The binder, a 70-residue minibinder with two helices, covers a mostly helical surface of a putative pre-16S rRNA nuclease from Myxococcales, along with a neighbouring stretch of strand. All structures and outcomes here are computed predictions, untested by experiment.

Target sequence: MKTLALDMGSKRIGLAISDDAGTFAFPSGKLDRKGRKVDLESLATLVEEREVKRIVIGIPLHMNGRPGKGAEAAHAFAKDLSVATGISVDTIDERLTTVEAERALTATGRRAKKQREVIDSVAASIILSTYLSMQENLAERARASDPEESDS

Starting binder: MSEEEILEEYEEEFIDLVKIVFRLFAREIRYQGGNHRLQRNLIRNMLKFIRYLAREQIRELEEALRRANQ

Computed backbone of the complex, before any changes:
């Protein structure tokens, strides 16, 4: 099932899209944020054009497992996005402190910007990879507990 | 800027990006200890992403060299 992952940032949303089978997570660019309504419309268009079947949004956590800054806004955006796209939007808890620690040096504007974009793409890819692994495990458990499969 | 300086700048930039990618994926792979399927997929995704970055870096380098010849 083709899945889109979002790494929610204040200025940009990092994007990763899976293959049709939902096995691999590839960077798919970014969305420059222009306000909630415009962002939702842009994502709805992307979902339709790329034939995305589900969406996952990373929810930032502190290292102690408590919701981080922006977690409430990310949950609200997930709800609005589900309405705007008509498809399932899941959330996944992420401890993304490593991403923040990898901030690029600002000695040159071009290097710093490109490094941040790469970091965002990797974060989105990790979110998507983790989500796809969880979905495969759930599907395996559902098949294993189905009594009718044991008769075949 | 000479062609040699352009080549060196783009090489250094690419090496720095690869180092960042490796550190992020390596930490996540280590965190997922015991989940071998996810670890394999993360390794494959890391390698595919590095390949993508290399192609983009070459494209940008070629454009920079063309501009320097104008």
């Amino acid at each position: 099932m083709k899945t889109l992952a979002l790494d929610m940032g204040s200025k940009r949303i990092g994007l990763a899209i899976s293959d049709d089978a939902g096995t691999f997570a590839f960077p798919s660019g970014k969305l420059d944020r222009k306000g909630r309504k415009v962002d939702l419309e842009s994502l709805a268009t992307l979902v339709e054009e790329r034939e995305v079947k589900r969406i996952v949004i990373g929810i930032p956590l502190h290292m102690n497992g408590r919701p981080g800054k922006g977690a409430e806004a990310a949950h609200a955006f997930a709800k609005d996005l589900s309405v705007a796209t008509g498809i399932s939007v899941d959330t996944i808890d992420e401890r993304l402190t490593t991403v923040e620690a990898e901030r690029a040096l600002t000695a040159t504007g071009r290097r710093a910007k490109k490094q941040r974009e790469v970091i965002d793409s990797v974060a989105a890819s990790i979110i998507l990879s983790t989500y796809l692994s969880m979905q495969e495990n759930l599907a395996e458990r559902a098949r294993a507990s189905d009594p009718e499969e044991s008769d075949s | 800027m000479s062609e040699e300086e352009i080549l060196e700048e783009y090489e250094e930039e690419f090496i720095d990006l690869v180092k960042i990618v490796f550190r992020l994926f390596a930490r996540e792979i280590r965190y997922q200890g015991g989940n071998h399927r996810l670890q394999r997929n993360l390794i494959r995704n890391m390698l595919k992403f590095i390949r993508y970055l290399a192609r983009e870096q070459i494209r940008e380098l070629e454009e920079a060299l063309r501009r320097a010849n104008q």

Each variant mutates the running best, initially the starting binder. Mutations carry forward only where stated.

## Variant 1

What is the expected binding outcome of L17→Y + E28→Y?

Result: Probably diminished binding. On binder helix 1, Y17 keeps leucine's contacts with target K114, Q115 and V118, while Y28 still meets target I126 and adds a hydrogen bond to T130. However, binder Q57 loses its hydrogen bond to target K114, perhaps disturbed by the added bulk.

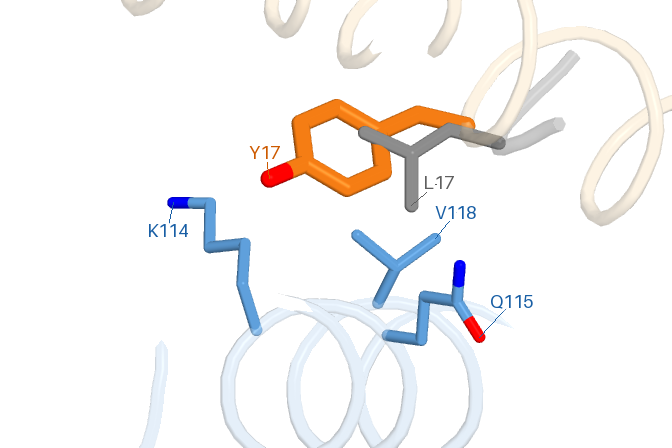
L17→Y beside target K114, Q115 and V118, with the old side chain gray, the new orange and target residues blue. Throughout, dashed lines are the polar contacts of just the one model drawn; the discussion ignores those that don't recur across predictions.

## Variant 2

Does R27→I + L38→I favour binding or disfavour it?

Result: Neither, the prediction suggests. I27 still rests against target T98 but cannot hydrogen-bond to it. On helix 2, I38 keeps target S133 and gives up S129 and T130. New contacts nearby may compensate.

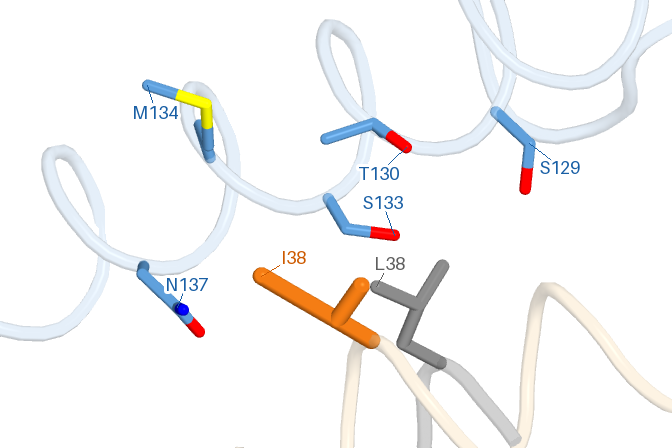
L38→I with target S129, T130 and S133.

## Variant 3

Is the binder predicted to be worse after N45→A + F49→T than the running best?

Result: No, about the same. Alanine removes a hydrogen bond to target S129, and the small threonine keeps target P27 but loses V118, S121 and V122. Binder L42 newly meets target I126 and S129, possibly offsetting these losses.

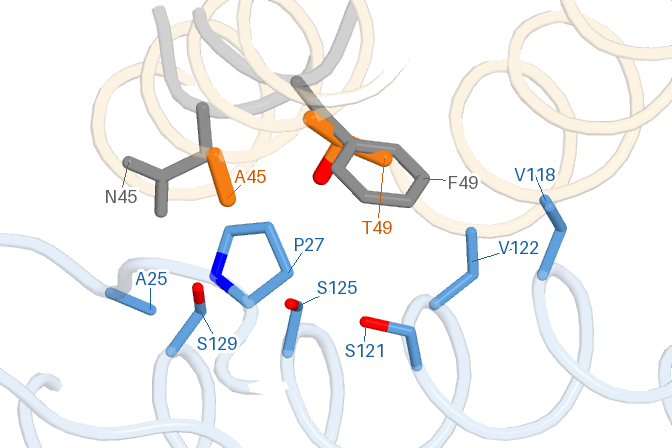
N45→A + F49→T near target P27, V118, V122 and S129.

## Variant 4

What is the expected outcome of L38→V + N41→L?

Result: Probably weaker binding. The shorter V38 only grazes target S133, where leucine lay against S129, T130 and S133. L41 offers little in return, just brushing target T23 and S129.

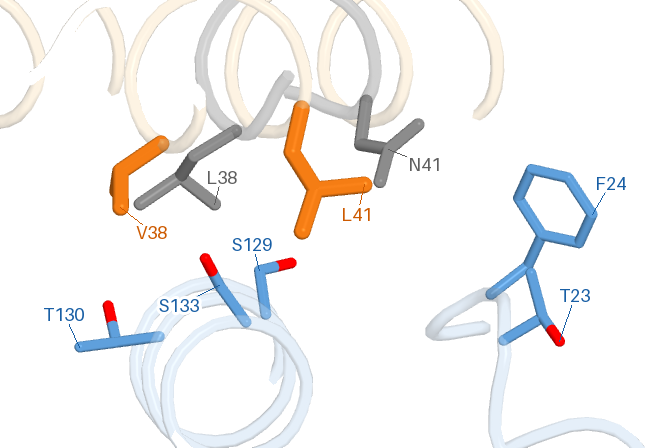
L38→V + N41→L near target T23, S129, T130 and S133.

## Variant 5

Does E28→D + N41→I favour binding or disfavour it?

Result: It strongly disfavours predicted binding. D28 still touches target I126, and I41 gains S133. Yet binder R23 loses its salt bridge to target E102 and binder L24 leaves target T98, suggesting that helix 1 sits less well.

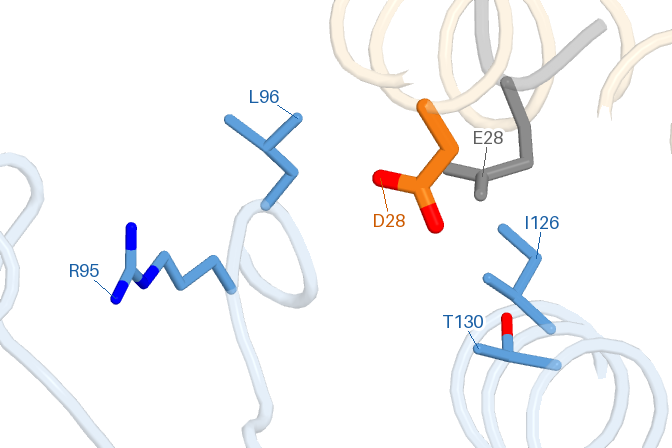
E28→D with target R95, L96, I126 and T130.

## Variant 6

Is the binder expected to be worse after L17→Q + E28→P?

Result: Yes, far worse. Of leucine's three target partners, polar Q17 keeps only V118. P28 trades target I126 for T97, and proline, lacking a backbone NH, may distort the helix.

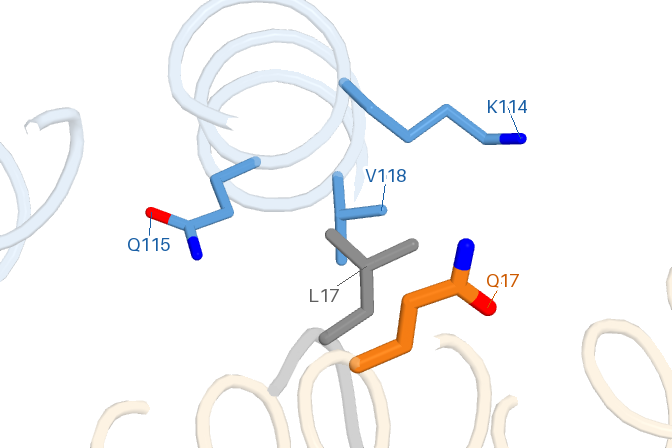
L17→Q beside target K114, Q115 and V118.

## Variant 7

What is the expected outcome of F25→I + E28→L?

Result: Probably greatly diminished binding. Binder F25 originally covers target V122 and I126, and E28 also touches I126. The variant cannot be placed reliably on the target, so contacts offer no explanation.

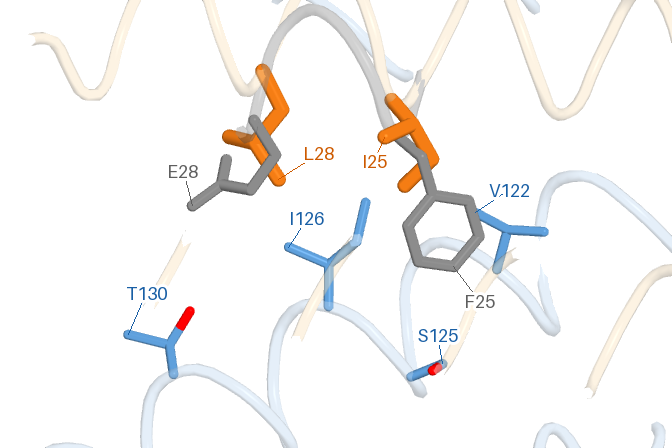
F25→I + E28→L near target V122 and I126.

## Variant 8

Does R37→Q + N41→R favour binding or disfavour it?

Result: It favours predicted binding, and both mutations enter the running best. Q37 exchanges salt bridges with target E136 and E140 for hydrogen bonds to S133 and E136. N41 had no stable partner, whereas R41 hydrogen-bonds to the target backbone at G22 and T23, lies along L132 and S133, and pairs with E136. Arginine's reach and charge seem to suit this spot, although binder E12 and D16 lose their salt bridges to target R111.

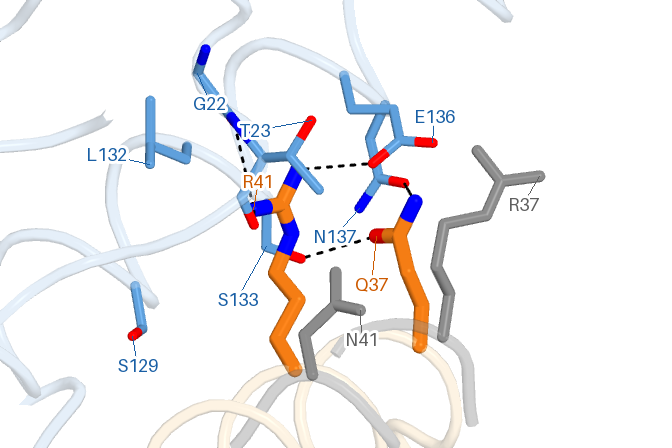
R37→Q + N41→R among target G22, T23, L132, S133 and E136.

## Variant 9

Is the binder predicted to be worse after R44→A + Y52→W?

Result: Yes, worse. On helix 2, W52 reaches target P27, which tyrosine did not consistently touch, but A44 gives up arginine's contact with target F24. Uncovering that aromatic ring may be costly.

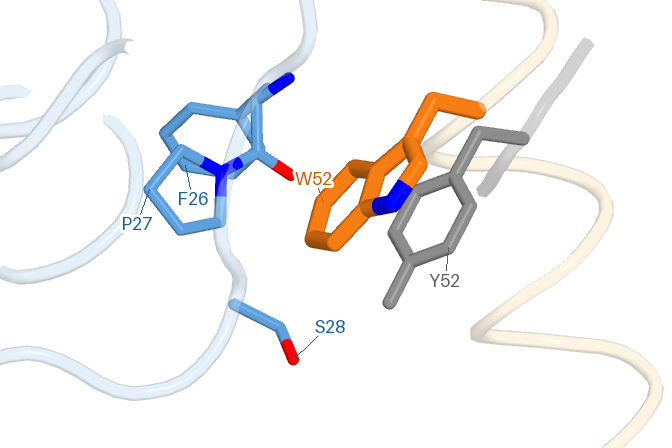
Y52→W beside target F26, P27 and S28.

## Variant 10

What is the expected outcome of I20→L + R44→A?

Result: Probably diminished binding. On helix 1, L20 keeps target Q115 and I119 and adds E102 and V118, while A44 again leaves target F24. Suspicion falls on the shared R44→A, though it is never tested alone.

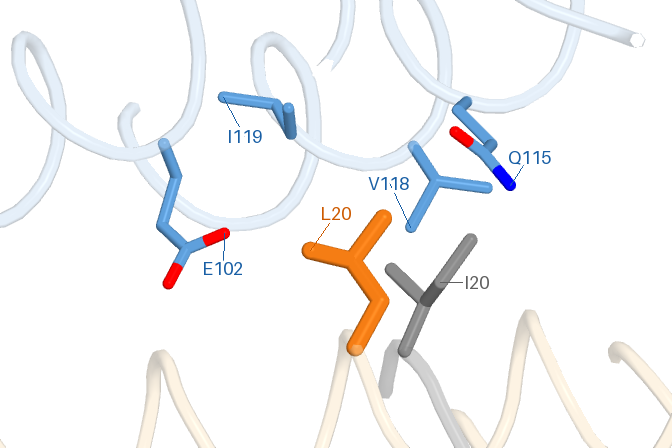
I20→L among target E102, Q115, V118 and I119.

## Variant 11

Does N45→A + Y52→W favour binding or disfavour it?

Result: It favours predicted binding, and both mutations join the running best. W52 settles against target P27, this time with binder R44 intact. A45 surrenders hydrogen bonds to target S129 and the A25 backbone, but alanine suits a helix and leaves no polar group to bury. Binder E12 and D16 also regain target R111.

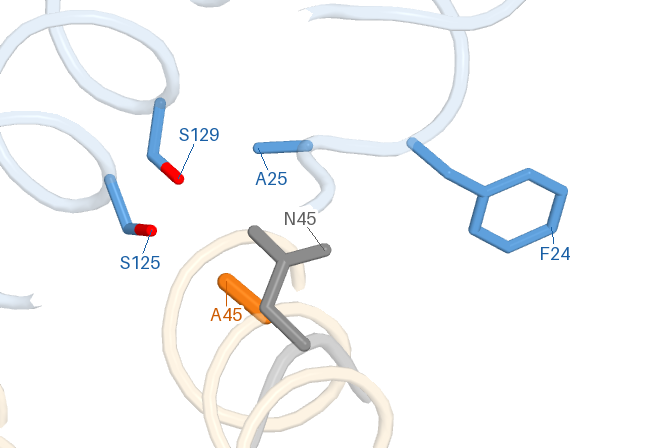
N45→A near target F24, A25, S125 and S129.

## Variant 12

Is the binder expected to be worse after I20→L + E56→K?

Result: No, about the same. L20 meets the same target residues as isoleucine: E102, Q115 and I119. K56 replaces a glutamate with no lasting contact and brings positive charge near target K114, without evident net cost.

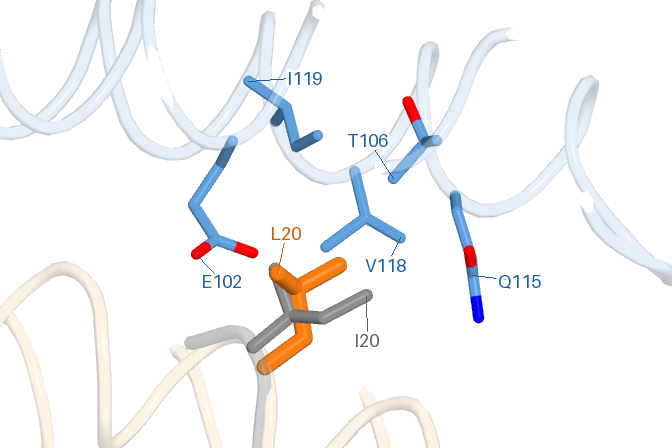
I20→L with target E102, T106, Q115, V118 and I119.

## Variant 13

What is the expected outcome of Q37→R + W52→Y?

Result: Probably unchanged binding. R37 swaps hydrogen bonds to target S133 and N137 for a salt bridge to E140, and Y52 touches target P27 as tryptophan does. Since both are reversions, the earlier gains may owe more to binder R41 and A45.

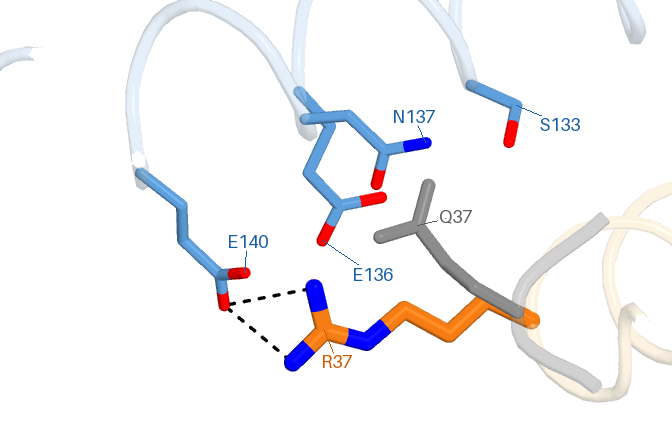
Q37→R near target S133, E136, N137 and E140.

## Variant 14

Does E9→V + E13→Q favour binding or disfavour it?

Result: It strongly disfavours predicted binding, and no reliable bound arrangement emerges. In the running best, binder E9 skims target R110 and R111, while E13 lies against R111 and forms a salt bridge with K114. Removing two negative charges plausibly weakens attraction to this basic patch.

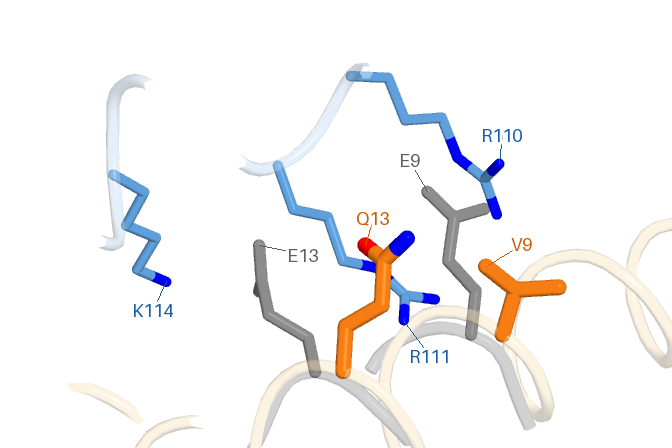
E9→V + E13→Q, laid onto the earlier design's pose, near target R110, R111 and K114.

## Variant 15

Is the binder predicted to be worse after Y31→R + L38→Y?

Result: Yes, far worse. Y38 adds a hydrogen bond to target T130, but neighbouring binder Q37 loses target S133 and N137, perhaps displaced by the ring. R31, like the tyrosine before it, only skirts target R95, though now with a like charge.

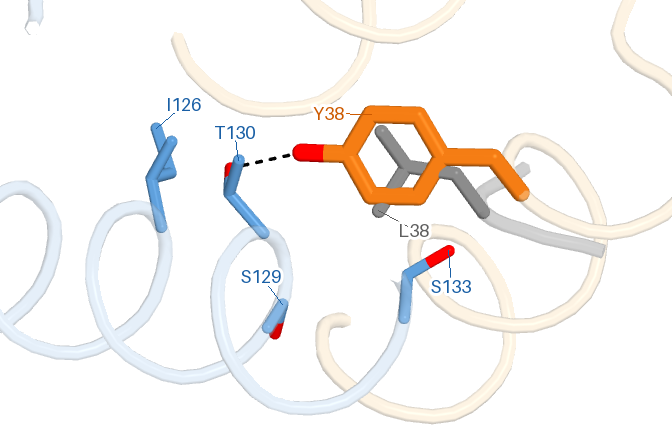
L38→Y with target I126, S129, T130 and S133.

## Variant 16

What is the expected outcome of F25→L + Q57→W?

Result: Probably much weaker binding. L25 still touches target V122 and I126, but W57 loses glutamine's hydrogen bond to target K114. Binder L17, I20 and V21 each lose a contact too, suggesting a loosened helix 1. Either mutation could be responsible.

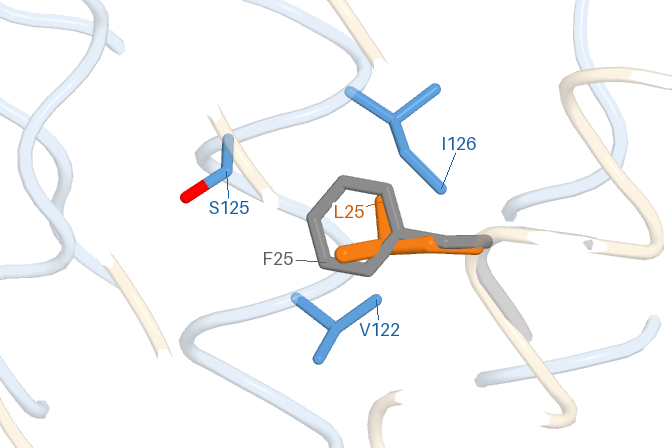
F25→L beside target V122, S125 and I126.

## What this target wants

The best design is variant 11, carrying R37→Q + N41→R + N45→A + Y52→W. Its modelled interface is confident, and its predicted binding is far better than the starting binder's.

Final binder: MSEEEILEEYEEEFIDLVKIVFRLFAREIRYQGGNHQLQRRLIRAMLKFIRWLAREQIRELEEALRRANQ

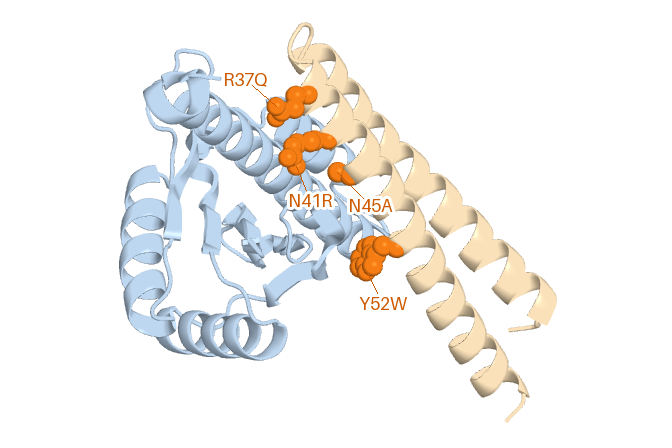
The final complex, with the target pale blue, the binder pale orange and the mutated side chains as orange spheres.

The predictions favour a hydrophobic core of binder L17, I20, V21, L24 and F25 over target V118, I119, V122 and I126. Around it, they favour acidic binder E12, E13, D16 and E60 facing target R111 and K114, Q57 hydrogen-bonding to K114, and binder R23 and R27 facing target E102.

On binder helix 2, they favour arginine at 41 to span the target's G22–T23 backbone and E136, arginine at 44 against target F24, a small alanine at 45, and leucine or isoleucine at 38. Binder positions 20, 37 and 52 appear to accept similar alternatives.

Mutations come in pairs, so individual blame is uncertain. Still, the predictions argue against replacing binder L17, F25 or E28, neutralising E9 and E13 together, trimming R44, or putting valine or tyrosine at 38.